Edits to a minibinder against a bacterial DUF488 domain-containing protein

The target was a bacterial DUF488 domain-containing protein.

Target sequence: MKLFTIGFSGKSAEEFFNLLTRNNIQKVIDIRLNNKSQLAGFTNIKHFPYFLKLHGIKYEHNKLFFPTEELLKNYKNKKITWEEYENIFLNLLKERKIEDKININDFENAVLLCSEKTADKCHRRLSAEYLKKFFNIEIIHL

Starting binder sequence: SEEYLNKLTLFYNKIDYFFKRQELDVVEKLYKGEEIEEEDEEYAKEALEAYGDNMEERIEELREEIRELEYKIKELEEILQ

Backbone model:
Amino acid sequence: MKLFTIGFSGKSAEEFFNLLTRNNIQKVIDIRLNNKSQLAGFTNIKHFPYFLKLHGIKYEHNKLFFPTEELLKNYKNKKITWEEYENIFLNLLKERKIEDKININDFENAVLLCSEKTADKCHRRLSAEYLKKFFNIEIIHL
Amino acid sequence: SEEYLNKLTLFYNKIDYFFKRQELDVVEKLYKGEEIEEEDEEYAKEALEAYGDNMEERIEELREEIRELEYKIKELEEILQ
């Protein structure tokens, strides 16, 4: 099955929603710790579910995939490297036993959402790769 | 239909315009040292954390993006009227 990821930074609303519809996305799984940021613009929780609904797309805010406040703060403040962030976050998913708490079929035609422009230094990639260890997944970064 | 696609494009360009105008207002006030309205205090805090020393650069980016959106919106409104 295909598992999509997407970031909104550097994308217009037009670009973003076109990517979702062209790939037949039926659900956004928001894995951001903070979905209320005003800088998120059209992806702020105040508006985003409505824009998704216009395209028949469901919204879910899934805390199983959140970084902790401390982890995110330490990375943003440069107290840890990306490699350290990566190891801590992957251990967090393991400790949460997310593979036992999800139904993988709920991720079909879904997209994991975070803010970063590219997936390479984003927990959306780490989350997708973690799930690929347990399920037959093809990862597509939009 | 071509008309439907143009209306959808106009809708999202207006949405992009709205959010970029909101951000520019806050970031310009921060850069100029102007008083921030109570309802924008959280937004201002986020902008300070995100941009810091790069506020002038961000302002220039926003102004350019807004100008491009204004042209596109005007063109689409003329087509649809």

All structures and outcomes below are computed predictions, and none was checked by experiment.

Round 1 made the binder edits Phe11Arg/Glu23Met in the first helix, where Phe11 had rested against target Leu54 and Glu23 against target Leu39. The variant scored far below the starting design, which remained the running best. It could not be placed reliably on the target. Putting a charged group beside a leucine may have been costly, but the effects of the two edits could not be separated.

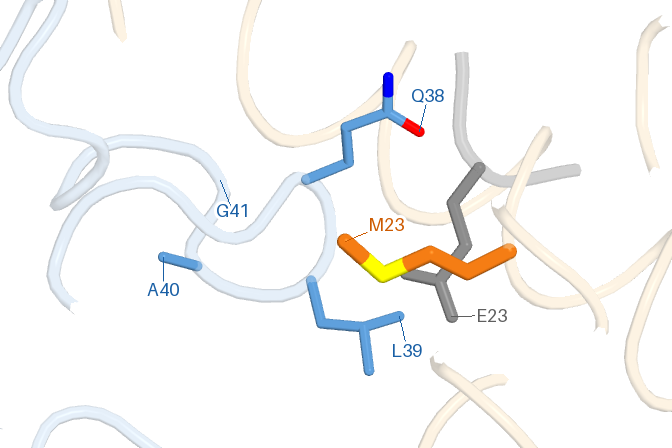
Glu23Met near target Gln38, Leu39, Ala40 and Gly41, with the old side chain in gray, the new one in orange and target residues in blue. Dashes in these pictures mark polar contacts in a single prediction; only those that persist from model to model count as bonds in the text.

Round 2 tested Asn13Leu/Ile15Ala. Binder Asn13 had hydrogen-bonded to target Glu14, and Ile15 had lain against target Phe51. The modelled interface deteriorated sharply, leaving the binder's position uncertain, and the pair was dropped. Leucine has no side-chain hydrogen-bond donor and alanine offers an aromatic ring little surface, so either loss could have been responsible.

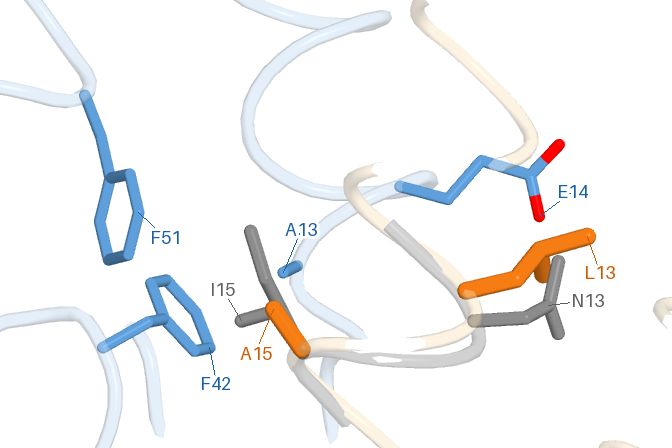
Asn13Leu/Ile15Ala with target Ala13, Glu14, Phe42 and Phe51.

In round 3, Tyr4Glu changed a residue near the binder's N-terminus that had made no lasting contact with the target. The edit was predicted to be harmless, scoring about level with the running best, and was not adopted. Glu4 also stayed clear of the target, which probably explained the tolerance. Elsewhere, binder Glu46 gained a contact with target Gln38.

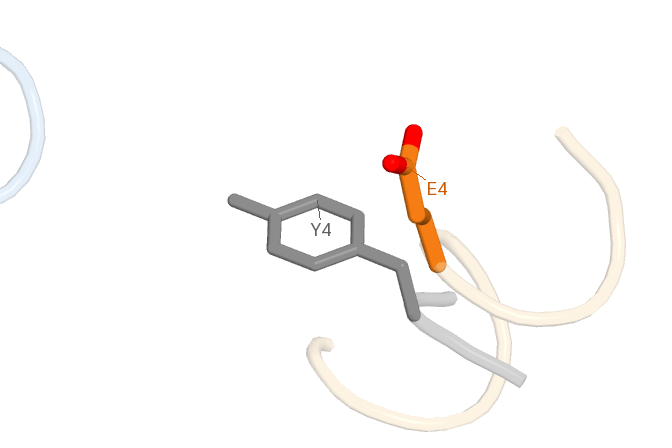
Tyr4Glu, with no target residue close enough to be drawn.

Round 4 applied Phe11Val alone, at the binder position that touched target Leu54. This variant scored below the running best and was discarded. Val11 no longer held a contact with the target. Valine is hydrophobic but short, so the position appeared to need reach as well as nonpolar character.

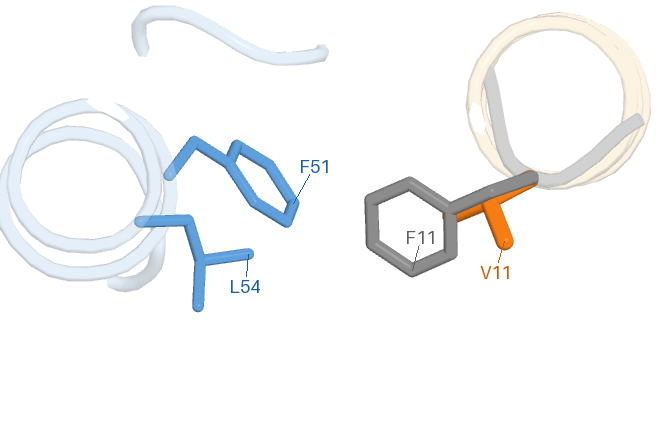
Phe11Val with target Phe51 and Leu54.

Round 5 combined Ile15Tyr/Glu46Asp. Binder Ile15 had touched target Phe51. Glu46, in the binder's second helix, had lain along target Ser37 and Leu39, hydrogen-bonding to Ser37 and to the backbone of Gln38 and Leu39. The pair was predicted to be very harmful and was rejected. No dependable arrangement of the complex emerged. Tyrosine may have crowded Phe51, or the shorter aspartate may have fallen short of the target loop.

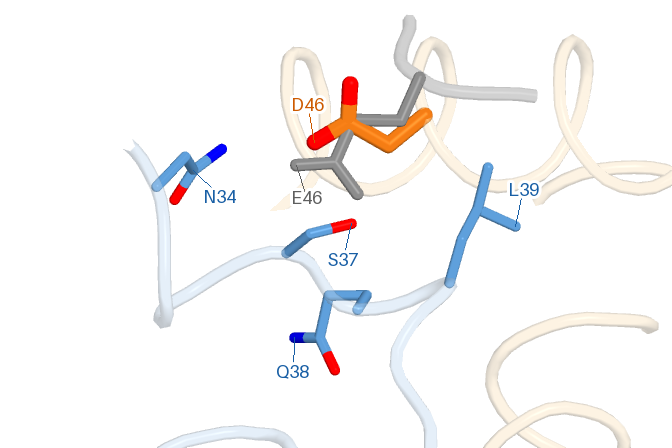
Glu46Asp, with the variant laid onto the earlier design's pose, beside target Asn34, Ser37, Gln38 and Leu39.

The edits in round 6 were Tyr43Asn/Lys72Asn. Binder Tyr43 had covered target Gln38 and Leu39, while Lys72, in the third helix, had formed a salt bridge with target Glu14. The modelled interface deteriorated, and neither edit was kept. Asn43 retained Gln38 but lost Leu39, and Asn72 made no persistent contact. A new hydrogen bond from binder Thr9 to target Glu14 apparently did not make up for the lost nonpolar contact and charge pair.

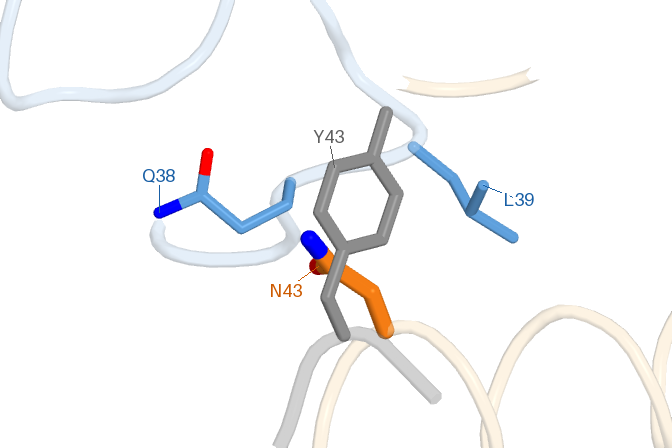
Tyr43Asn with target Gln38 and Leu39.

Round 7 introduced Asp16Tyr. Binder Asp16 had sat against target Ser12 and Ala13 and hydrogen-bonded to the backbone of Ala13. The single edit scored far below the running best and was set aside. The binder no longer had a well-defined position on the target. A small carboxylate suits an exposed backbone NH at the start of a helix, and the bulky ring probably could neither fit there nor replace that bond.

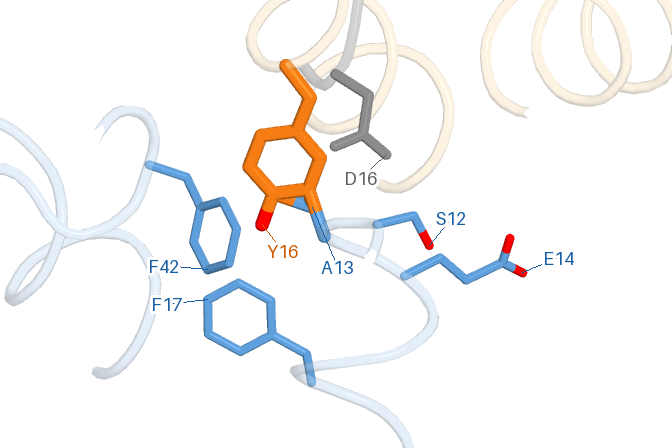
Asp16Tyr with target Ser12, Ala13, Glu14, Phe17 and Phe42.

Round 8 paired Glu46Gln/Tyr51Phe in the binder's second helix. Glu46 had hydrogen-bonded to the target loop from Ser37 to Leu39, and Tyr51 had only grazed target Leu39. Together the edits were predicted to be harmful, so the running best stood. Gln46 kept the glutamate's contacts, and binder Phe51 had no regular contact with the target. These small differences did not clearly explain the result, although a neutral amide may accept backbone hydrogen bonds less strongly than a carboxylate.

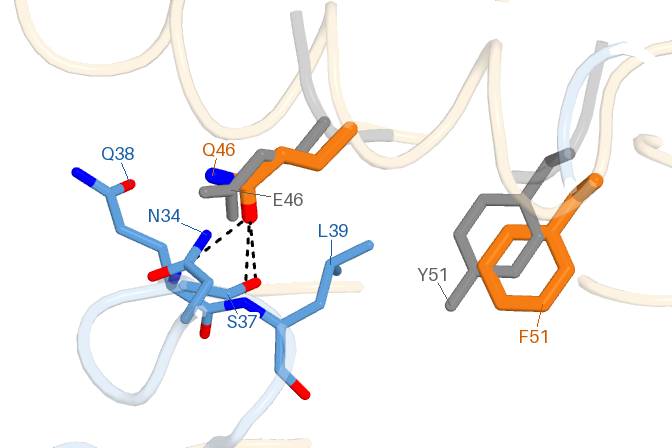
Glu46Gln/Tyr51Phe with target Asn34, Ser37, Gln38 and Leu39.

In round 9, Phe19Asn/Tyr43Phe altered two aromatic binder residues. Phe19 had nestled among target Gly41, Phe42, His47 and Phe51, and Tyr43 had lain over target Gln38 and Leu39. The modelled interface deteriorated greatly, and the variant was abandoned. Its placement on the target was unresolved. Exchanging a ring for a small polar amide in a largely aromatic patch seemed a likelier cause than removing a hydroxyl at position 43, though neither edit was tested alone.

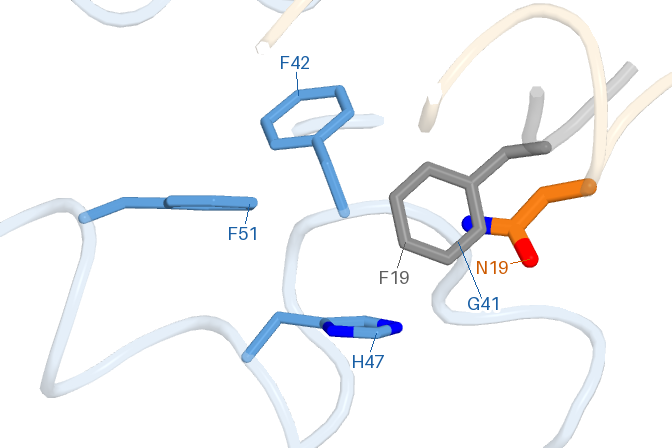
Phe19Asn with target Gly41, Phe42, His47 and Phe51.

Round 10 tested Lys32Tyr/Tyr43Leu. Binder Lys32 had not engaged the target, whereas Tyr43 had contacted target Gln38 and Leu39. The variant scored above the starting design and became the running best, with both edits carried forward. Leu43 kept both neighbours, binder Glu46 added a contact with target Gln38, and Tyr32 stayed off the interface. A compact nonpolar side chain may have fitted against target Leu39 better than tyrosine or asparagine did, but a contribution from Tyr32 could not be excluded.

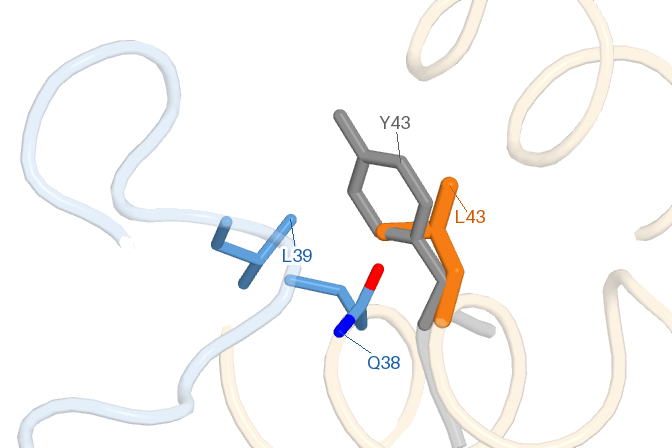
Tyr43Leu with target Gln38 and Leu39.

Round 11 made the edits Tyr12Arg/Glu23Leu. Binder Tyr12 had been surrounded by target Ala13, Glu14, Phe17 and His55, with a hydrogen bond to His55, and Glu23 had touched target Leu39. The combination was predicted to be strongly harmful and was not retained. No trustworthy binding geometry was found. Flexible, charged arginine was probably a poor substitute for a ring that supplied both close packing and a hydrogen bond, although Leu23 may have shared the blame.

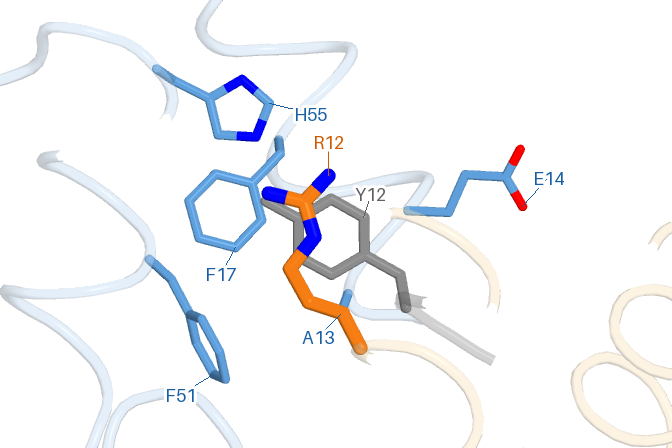
Tyr12Arg with target Ala13, Glu14, Phe17, Phe51 and His55.

Round 12 examined Phe19Leu/Glu42Arg. In the running best, binder Phe19 had contacted target Gly41, Phe42 and His47, and binder Glu42 had touched target Gln38. This variant scored far below the running best and was dropped. Leu19 reached only Gly41, Arg42 still touched Gln38, and binder Asp16 lost target Ser12. Binder Leu8 and Phe11 gained contacts with target Leu54 and Tyr50, respectively, and the backbone of binder Leu43 hydrogen-bonded to target Gln38. The pattern suggested that the binder had shifted and that leucine could not fill the ring's place, though the charge reversal at position 42 may also have mattered.

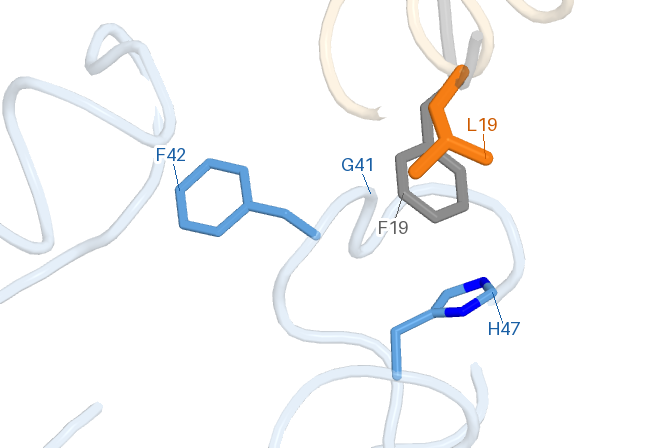
Phe19Leu with target Gly41, Phe42 and His47.

Round 13 substituted Phe19Asp/Glu23Ser, where binder Phe19 had met target Gly41, Phe42 and His47 and Glu23 had met target Leu39. The modelled interface deteriorated severely, and the running best was unchanged. The binder could not be located on the target with any certainty. Burying a carboxylate against target Phe42 would probably be costly, and the result matched the other variants lacking the Phe19 ring, though each carried a second edit.

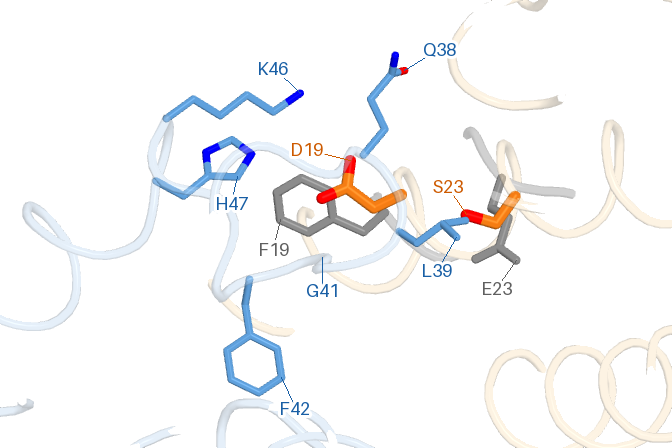
Phe19Asp/Glu23Ser with target Gln38, Leu39, Gly41, Phe42 and His47.

Round 14 made the single edit Thr9Ser in the binder's first helix, where the threonine had leaned against target Glu14. The edit was predicted to be helpful and joined the running best. Ser9 formed a hydrogen bond to Glu14. Threonine had managed this in round 6, so removing its methyl group probably just made it easier for the hydroxyl to face the carboxylate.

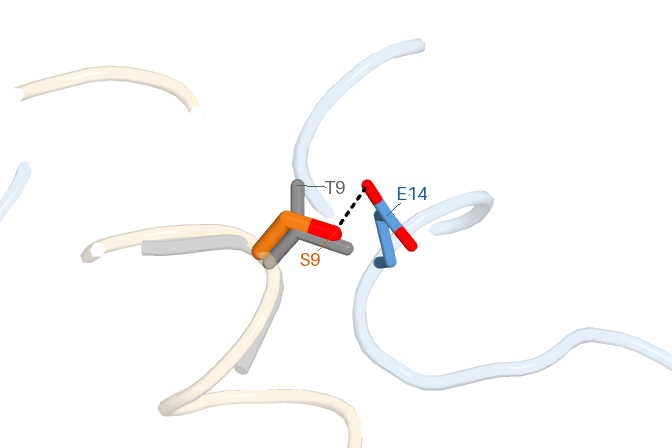
Thr9Ser with target Glu14.

In round 15, Lys20Ala/Gln22Arg replaced two first-helix residues that had made no sustained contact with the target. The modelled interface improved, and both edits were carried forward. Arg22 hydrogen-bonded to target Gln38, while Ala20 remained out of contact. The long arginine side chain plausibly helped by reaching a partner that glutamine had missed. Alanine may also have steadied the helix, and the two effects were not separated.

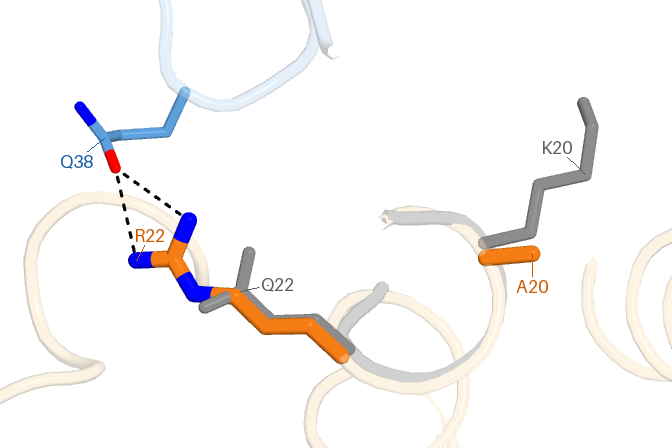
Lys20Ala/Gln22Arg with target Gln38.

Round 16 tested Ser9Val/Asp16Glu. Binder Ser9 had hydrogen-bonded to target Glu14, and Asp16 had touched target Ser12 and Ala13 and bonded to the Ala13 backbone. The variant scored far below the running best and was rejected. Val9 touched Glu14 without a hydrogen bond, and Glu16 kept the aspartate's contacts. Elsewhere in the binder, Phe11 lost target Leu54, Tyr12 lost target Glu14, and Asn13 lost its hydrogen bond to that glutamate. The longer Glu16 may have displaced the helix, the missing hydroxyl may have loosened it, or both.

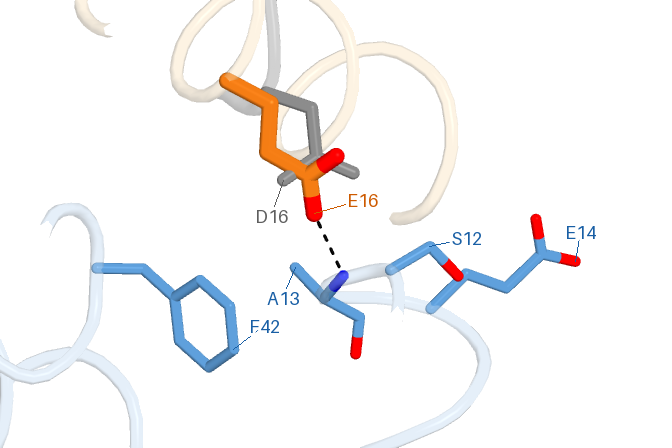
Asp16Glu with target Ser12, Ala13, Glu14 and Phe42.

The best design overall came from round 15 and carried Thr9Ser/Lys20Ala/Gln22Arg/Lys32Tyr/Tyr43Leu. It scored far above the starting design, and its interface was modelled with confidence.

Final binder sequence: SEEYLNKLSLFYNKIDYFFARRELDVVEKLYYGEEIEEEDEELAKEALEAYGDNMEERIEELREEIRELEYKIKELEEILQ

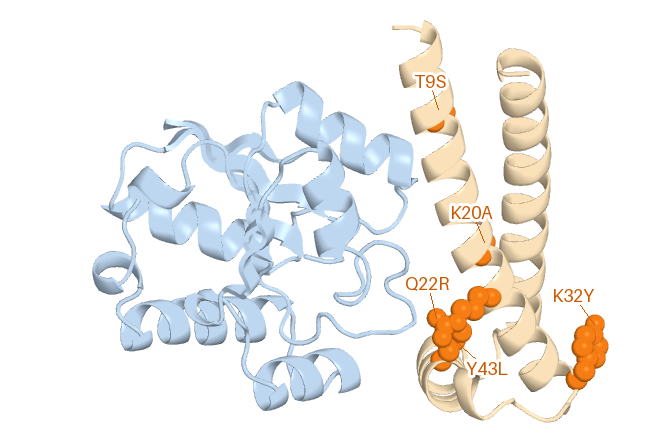
The whole final complex, with the target in pale blue, the binder in pale orange and the side chains that differ from the start as orange spheres.

The predictions favored a first binder helix that presented large nonpolar side chains to the target: Phe11 against Phe51 and Leu54, Tyr12 against Phe17 and His55, Ile15 against Phe51, and Phe19 against Gly41, Phe42 and His47. Beside these, they favored a short carboxylate at binder position 16 for the backbone of target Ala13, and hydrogen-bond donors or positive charge around target Glu14, supplied by Ser9, Asn13 and Lys72. At the target loop from Ser37 to Leu39, the preferred binder residues were a compact nonpolar Leu43, a Glu46 able to reach the backbone and a long donor, Arg22, with Glu23 retained beside Leu39.

The predictions argued against shrinking the aromatic residues at binder positions 11, 12 and 19 or giving them a charge, enlarging Asp16, shortening or neutralizing Glu46, and removing the polar partners of target Glu14. The evidence was most direct at positions 9, 11 and 16, where single edits were tested, while the other preferences were inferred from paired edits.